The target was the intracellular proteinase inhibitor BsuPI domain-containing protein from Paenibacillus, possibly a single domain of it.

Target sequence: MPKYTHANSANEGTFTPFLITDKEVVLTSVIAMHVSPGNRIILQMEVGWEKPMNWDMGEIEIVLRKDAPDGPVVYWTLESCFVSAHTIVEQVEIGENPVHVYYLSVLSSEHRAIIVGPYLLKCTVME

Starting antibody Fv, with heavy (HC) and light (LC) chains each numbered sequentially: VH: QVQLVQSGSELKKPGASVKVSCKASGYTFTSHDMNWVRQAPGQGLEWMGWIDTETGEPTYAQGFTGRFVFSLDTSVSTAYLQISSLKAEDTAVYYCARAREGPAKELGKFIGLDVWGQGTTVTVSS VL: DIQMTQSPSTLSASVGDRVTITCRASQSIDSWLAWYQQKPGKAPKLLIYKASYLKSGVPSRFSGSGSGTEFTLTISSLQPDDFATYYCQQLYSSILTFGQGTKLEIK

Predicted complex (target, then binder):
Amino acid sequence: MPKYTHANSANEGTFTPFLITDKEVVLTSVIAMHVSPGNRIILQMEVGWEKPMNWDMGEIEIVLRKDAPDGPVVYWTLESCFVSAHTIVEQVEIGENPVHVYYLSVLSSEHRAIIVGPYLLKCTVME
Amino acid sequence: QVQLVQSGSELKKPGASVKVSCKASGYTFTSHDMNWVRQAPGQGLEWMGWIDTETGEPTYAQGFTGRFVFSLDTSVSTAYLQISSLKAEDTAVYYCARAREGPAKELGKFIGLDVWGQGTTVTVSS
Amino acid sequence: DIQMTQSPSTLSASVGDRVTITCRASQSIDSWLAWYQQKPGKAPKLLIYKASYLKSGVPSRFSGSGSGTEFTLTISSLQPDDFATYYCQQLYSSILTFGQGTKLEIK
């Protein structure tokens, strides 16, 4: 049974699309509260993005960090697209402390991704 | 333009030492670990190890833990491979190659060697 | 250490052919595999990383597939520029092992 949920998101059209670089950028964060040791924390991540016009294929790295914007990496994936994508990925963490913060960040080492939205980070604490 | 330029070919006698340089340009040197790869004449690629360009800590493949030393000079964005007590079997082309780094490294994973030096031929003969 | 075995060791083919090179790992490496191209007298060049992601600037006739222990590099329509030696490399462990190579020759 879910004990707690928190989500942050940005919809398409609510921000100016931007090119990401080899420097990691935090999109958003969530707070997992009411955590007992051993609880499962389900982290759902969504990133709407597209390839820049001057590339044949887009490429993005999606990162989940724990407790600080530069904290330990707890999830990483590499994704590609020919035109655009709405990437949806999930990580399960095991609770240790009453509160944990998670940060969703992105980068593209060859500047092959434009963030267009929507993007979302959602945590769900399970008994 | 991201580039790795290595020092020139070396002709050495057995028992001598050699130091191969690999100068990086076009990127932040300490953002990417440096790998060394050996290729003996007519043979395939052999990974020798890598050096953490931020900390200076090397990791050597088995068989390369003795006479082979990786080092850095971050002030000139240069990695070095030193081979002591040269043997005829050390005759090879030696490449430096940059690891594609990023957050995956924190999970203990490498993506690939995305930029290579042109290679340095070391010939050891009596 | 994880052993990487490529097959075939040598492959003869003609321009326009579809060619496939296989790489097999001694244990699962998930998708932590790269493919390199090397021409005589030149440094290797990264083609594919993470088993199937094409590096920028690499022609779309190159593709990679596989996970676990078996991987393939495919060239859909061979061009004169593609005659070279190809290497796989596992990057699953902290010891980054290369395959022995596959030489692709003109027939």
């Amino acid at each position: 049974m879910p004990k707690y949920t928190h989500a942050n998101s940005a919809n398409e059209g609510t921000f100016t699309p931007f090119l990401i670089t080899d420097k990691e950028v935090v999109l958003t964060s969530v707070i997992a509260m009411h955590v007992s040791p051993g609880n499962r924390i389900i982290l759902q991540m969504e990133v709407g993005w597209e390839k820049p016009m001057n590339w044949d294929m887009g490429e993005i790295e999606i990162v989940l960090r724990k407790d600080a914007p530069d904290g330990p990496v707890v999830y990483w994936t590499l994704e590609s697209c020919f035109v655009s994508a709405h990437t949806i990925v999930e990580q399960v963490e095991i609770g240790e402390n009453p509160v944990h913060v998670y940060y969703l960040s992105v980068l593209s080492s060859e500047h092959r991704a434009i963030i267009v939205g929507p993007y979302l980070l959602k945590c769900t604490v399970m008994e | 333009q991201v580039q790795l330029v290595q020092s020139g070919s070396e002709l050495k006698k057995p028992g001598a030492s050699v130091k191969v340089s690999c100068k990086a340009s076009g990127y932040t040197f300490t953002s990417h670990d440096m790998n060394w790869v050996r290729q003996a004449p007519g043979q395939g690629l052999e990974w020798m190890g890598w050096i953490d360009t931020e900390t200076g800590e090397p990791t050597y493949a088995q068989g390369f833990t003795g006479r082979f030393v990786f080092s850095l000079d971050t002030s000139v964005s240069t990695a070095y491979l030193q081979i002591s007590s040269l043997k005829a079997e050390d005759t090879a082309v030696y490449y430096c190659a940059r690891a594609r780094e990023g957050p995956a490294k924190e999970l203990g994973k490498f993506i690939g060697l995305d930029v290579w030096g042109q290679g340095t031929t070391v010939t050891v003969s009596s | 250490d994880i052993q990487m075995t490529q097959s075939p060791s040598t492959l003869s083919a003609s321009v326009g052919d579809r060619v496939t090179i296989t790489c097999r790992a001694s244990q699962s490496i998930d998708s932590w595999l790269a493919w390199y191209q090397q021409k005589p007298g030149k440094a290797p060049k990264l083609l594919i990383y993470k088993a199937s992601y094409l590096k920028s600037g690499v022609p779309s006739r190159f593709s990679g597939s596989g996970s676990g222990t078996e991987f393939t590099l495919t060239i859909s329509s061979l061009q004169p520029d593609d005659f070279a030696t190809y290497y796989c490399q596992q990057l699953y462990s902290s010891i980054l092992t290369f395959g022995q190579g596959t030489k692709l020759e003109i027939k």

All structures and binding outcomes were computed rather than measured.

## Trial 1

Valine was put in place of both HC Glu106 and LC Tyr49, and arginine in place of LC Tyr53. HC Glu106 had formed a salt bridge with target Arg65, while the tyrosines had packed and hydrogen-bonded along target Glu59 and Leu78 to Ser80. Modelled with the target, the variant seemed a far weaker binder than the starting design. It could not be placed reliably, perhaps because several polar anchors went at once.

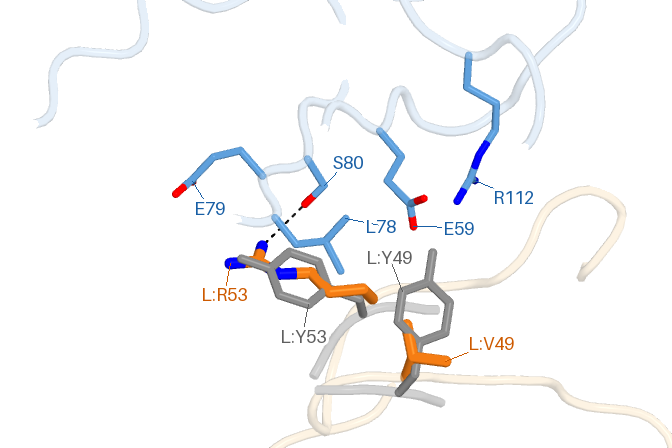
Arginine at LC 53 and valine at LC 49 near target Glu59 and Leu78 to Ser80, with old side chains gray, new ones orange and target residues blue. Only one of the repeated predictions is pictured each time, with dashes for its possible hydrogen bonds; the text counts only contacts that most of the models share.

## Trial 2

This trial combined glycine in place of HC Arg100, isoleucine in place of HC Pro103 and arginine in place of HC Glu106, all in CDR-H3. The original residues had engaged, respectively, target Glu59 and Glu61; Val63, Trp76 and Leu107; and Arg65 and Val73. The predicted verdict was severe impairment. No trustworthy complex emerged. Removing the salt bridges and setting a positive charge against target Arg65 were plausible causes.

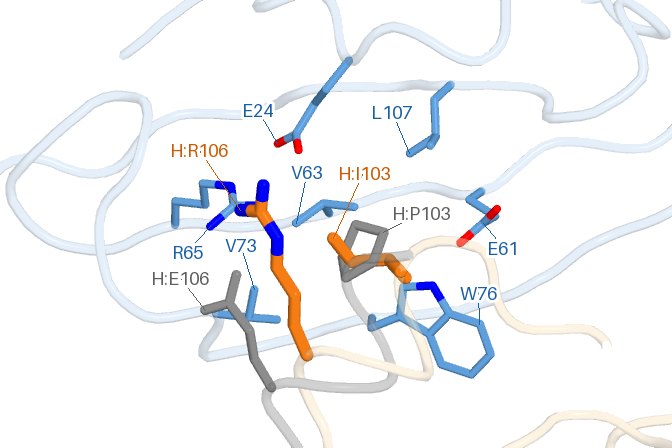
Isoleucine at HC 103 and arginine at HC 106, with target Val63, Arg65 and Trp76.

## Trial 3

Tryptophan was tried in place of HC Pro103, which had rested on a hydrophobic patch formed by target Val63, Trp76 and Leu107. Predicted binding strength was far lower than for the starting design. The binding position became uncertain, suggesting that the indole was too bulky here.

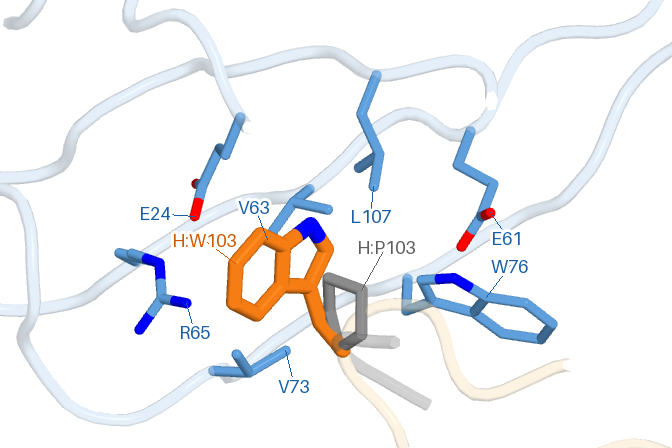
Tryptophan at HC 103, with target Val63, Trp76 and Leu107.

## Trial 4

The edits were isoleucine in place of HC Pro103, tyrosine in place of LC Trp32 (CDR-L1) and asparagine in place of LC Tyr53 (CDR-L2). The first two residues had touched target Trp76, and the third Leu78 to Ser80. Against the starting design, the variant won on predicted binding, and all three edits were kept.

HC Ile103 extended its packing to target Val73, LC Tyr32 stayed on Trp76, and LC Asn53 touched Leu78 and hydrogen-bonded to Ser80. Elsewhere, LC Tyr49 gained a hydrogen bond to target Arg112, while LC Lys55 lost its salt bridge to Glu110. Fuller coverage of the hydrophobic patch may have helped, but no edit could be credited alone.

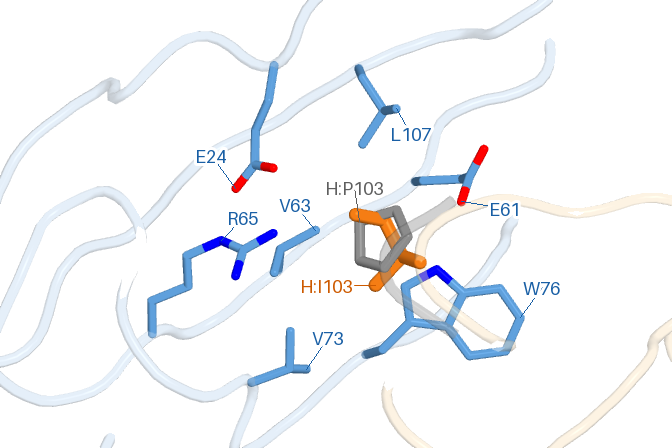
Isoleucine at HC 103, with target Val63, Val73, Trp76 and Leu107.

## Trial 5

Tryptophan was introduced in place of HC Ile103, which had covered target Val63, Val73, Trp76 and Leu107. Predicted binding dropped sharply from that of the best design so far. The tryptophan made a backbone hydrogen bond to target Glu61 but lost Val73, so its broad, rigid ring probably fitted less well than a branched aliphatic chain.

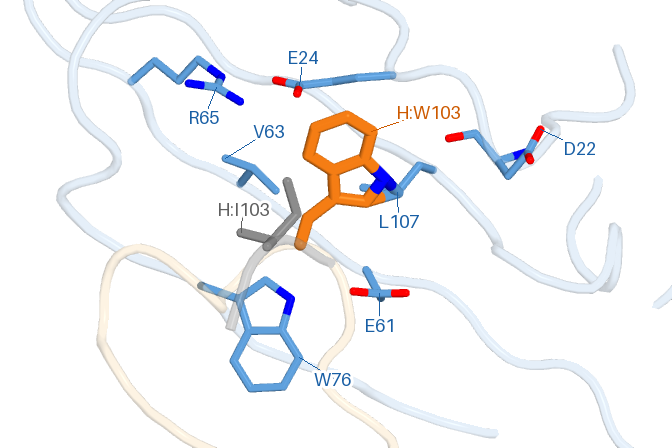
Tryptophan replacing isoleucine at HC 103, with target Glu61, Val63 and Trp76.

## Trial 6

Arginine was put in place of HC Ile111, a CDR-H3 residue that had only grazed target Trp76 and Leu78. The modelled variant seemed a much weaker binder and had no dependable position on the target. The slight original contacts did not explain this, although a long, charged side chain may have been hard to accommodate beside nonpolar residues.

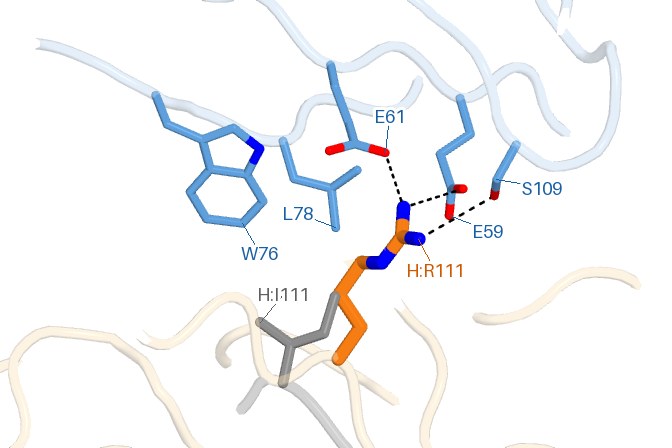
Arginine at HC 111, with target Trp76 and Leu78.

## Trial 7

Lysine was tried in place of HC Arg100, which had formed salt bridges with target Glu59 and Glu61 and a hydrogen bond with Ser109. The predicted verdict was improvement, and the edit was carried forward. The lysine bridged target Glu59 and Glu110, despite the like charge of nearby Arg112, while HC Ile103 gained packing and a backbone hydrogen bond with Glu61. The compact ammonium group may have suited this acidic cluster better.

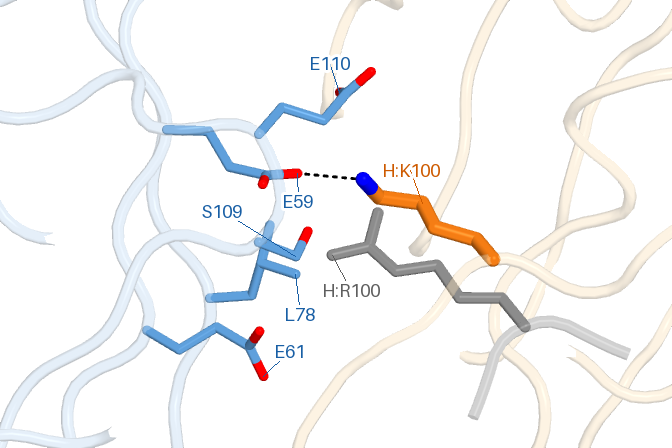
Lysine at HC 100, with target Glu59, Glu61 and Glu110.

## Trial 8

Histidine was introduced in place of HC Lys100, the partner of target Glu59 and Glu110. Computed binding strength fell far below that of the best design so far. The histidine merely brushed target Ser109. Being shorter and mostly uncharged at neutral pH, it presumably could not sustain either salt bridge.

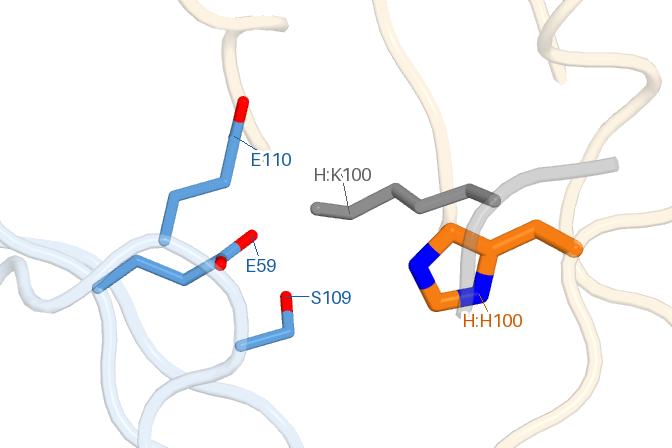
Histidine at HC 100, with target Glu59, Ser109 and Glu110.

## Trial 9

This trial combined phenylalanine in place of HC Ile103, glycine in place of HC Ala104 and asparagine in place of LC Ser56 (CDR-L2). Both HC residues had packed against target Trp76, while the serine had touched Trp55 and hydrogen-bonded to Asp56. Against the best design so far, the variant lost heavily on predicted binding.

HC Phe103 reached more of the target, including Glu24 and Arg65, but HC Gly104 made no lasting contact. The LC hydrogen bonds to target Asp56 disappeared, as did the salt bridge from HC Lys100 to Glu110. These losses may have outweighed the wider packing.

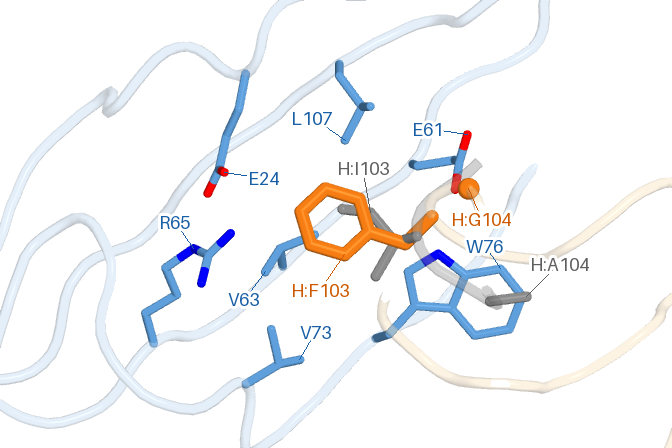
Phenylalanine at HC 103 and glycine at HC 104, with target Glu24, Arg65 and Trp76.

## Trial 10

Glycine was put in place of HC Lys100, which had paired with target Glu59 and Glu110. Predicted binding dropped steeply, and the complex could not be modelled with confidence. Together with the histidine result, this pointed to a need for a long, positively charged side chain.

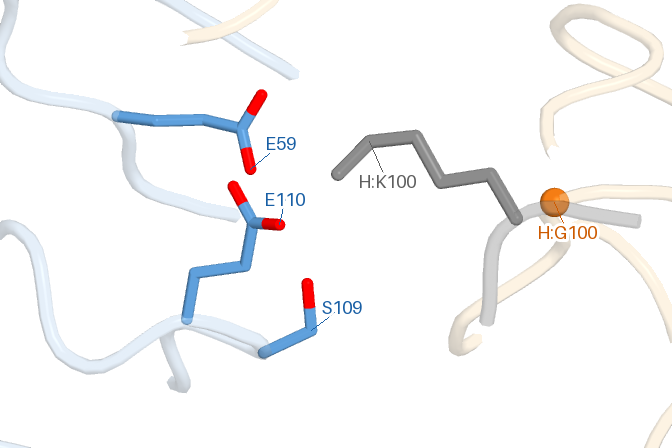
Glycine at HC 100, with target Glu59 and Glu110.

## Trial 11

Threonine was tried in place of HC Gly102, a CDR-H3 residue in marginal contact with target Glu61. The modelled variant seemed a stronger binder, and the edit was retained. The threonine packed against target Glu61 and Trp76. HC Ile111 also settled onto Trp76, although HC Leu107 left it. The small branched side chain probably filled a gap and may have stiffened the loop.

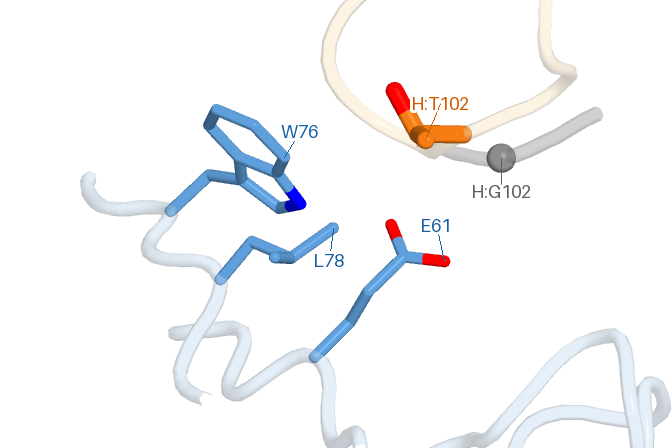
Threonine at HC 102, with target Glu61 and Trp76.

## Trial 12

The edits were serine in place of HC Thr102, threonine in place of HC Ile111 and phenylalanine in place of LC Tyr49. Both HC residues had touched target Trp76, and the framework tyrosine had hydrogen-bonded to Glu59 and Arg112. The predicted verdict was marked impairment.

HC Thr111 still touched target Trp76, but HC Ser102 held no stable contact. LC Phe49 kept its packing without the hydrogen bonds, and HC Lys100 lost target Glu110. The missing threonine methyl and tyrosine hydroxyl were both plausible contributors.

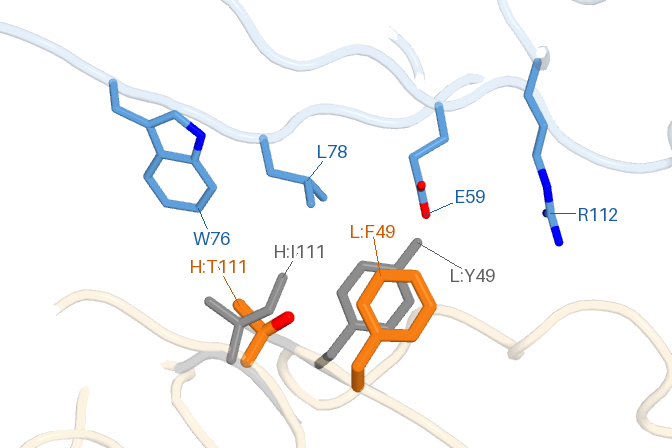
Phenylalanine at LC 49 and threonine at HC 111, with target Glu59, Trp76 and Arg112.

## Trial 13

Glutamate was introduced in place of LC Ser56, which had touched target Trp55 and hydrogen-bonded to Asp56. Predicted binding strength seemed about level with the best design so far, and the serine stayed. The glutamate gained a salt bridge to target Arg112 and hydrogen bonds to the backbone of Asp56 and Met57. Repulsion from target Asp56, and the loss of its hydrogen bond with LC Gly57, may have cancelled these gains.

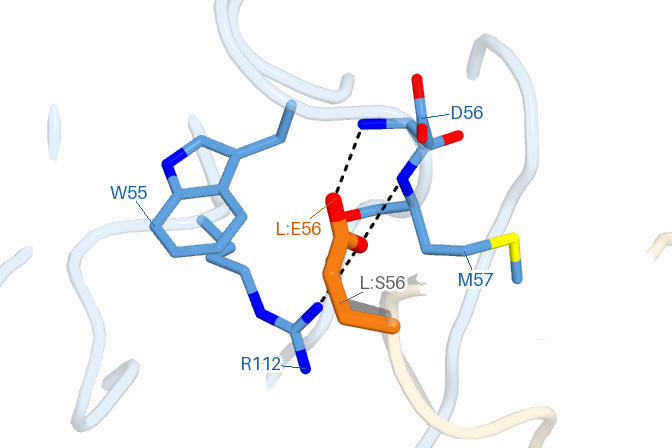
Glutamate at LC 56, with target Asp56, Met57 and Arg112.

## Trial 14

This trial combined aspartate in place of HC Thr102, isoleucine in place of HC Glu106 and leucine in place of LC Tyr32. The threonine and tyrosine had packed against target Trp76, and the glutamate had paired with Arg65. Against the best design so far, the variant lost by a wide predicted margin. HC Asp102 brought a negative charge close to target Glu61, and neither of the other new residues kept a steady contact. Any of these changes could have contributed.

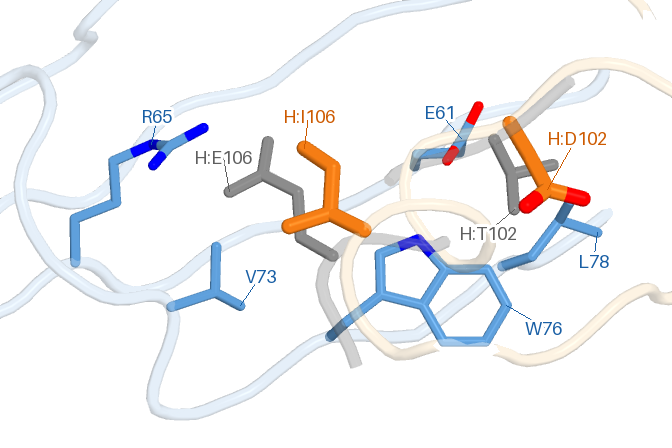
Aspartate at HC 102 and isoleucine at HC 106, with target Glu61, Arg65 and Trp76.

## Final design and target preferences

The best design overall came from trial 11 and carried HC Lys100, Thr102 and Ile103 with LC Tyr32 and Asn53. Its interface was confidently modelled, and it was predicted to bind far better than the starting design.

Final sequence: VH: QVQLVQSGSELKKPGASVKVSCKASGYTFTSHDMNWVRQAPGQGLEWMGWIDTETGEPTYAQGFTGRFVFSLDTSVSTAYLQISSLKAEDTAVYYCARAKETIAKELGKFIGLDVWGQGTTVTVSS VL: DIQMTQSPSTLSASVGDRVTITCRASQSIDSYLAWYQQKPGKAPKLLIYKASNLKSGVPSRFSGSGSGTEFTLTISSLQPDDFATYYCQQLYSSILTFGQGTKLEIK

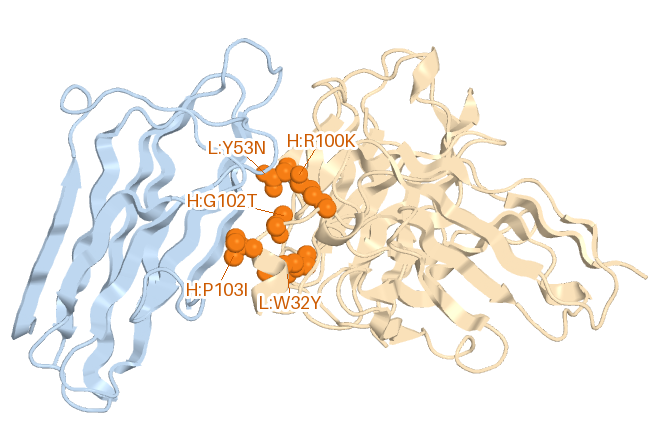
The whole final complex, with the target pale blue, the binder pale orange and side chains that differ from the start as orange spheres.

The predictions favored a binder that packed around target Trp76 and matched the flanking charges. Single edits supported a long positive side chain at HC 100, preferably lysine, facing target Glu59 and Glu110, and threonine at HC 102 against Glu61 and Trp76. They also favored isoleucine over tryptophan at HC 103, on the Val63 and Leu107 patch, and over arginine at HC 111.

Combined edits gave less certain support for glutamate at HC 106 opposite target Arg65, tyrosine at LC 49 for Glu59 and Arg112, asparagine at LC 53 for Ser80, and an aromatic at LC 32 on Trp76. LC 56 accepted serine or glutamate. The predictions argued against removing the charge at HC 100, crowding HC 103 with aromatic rings and, more tentatively, placing like charges against target Glu61 or Arg65.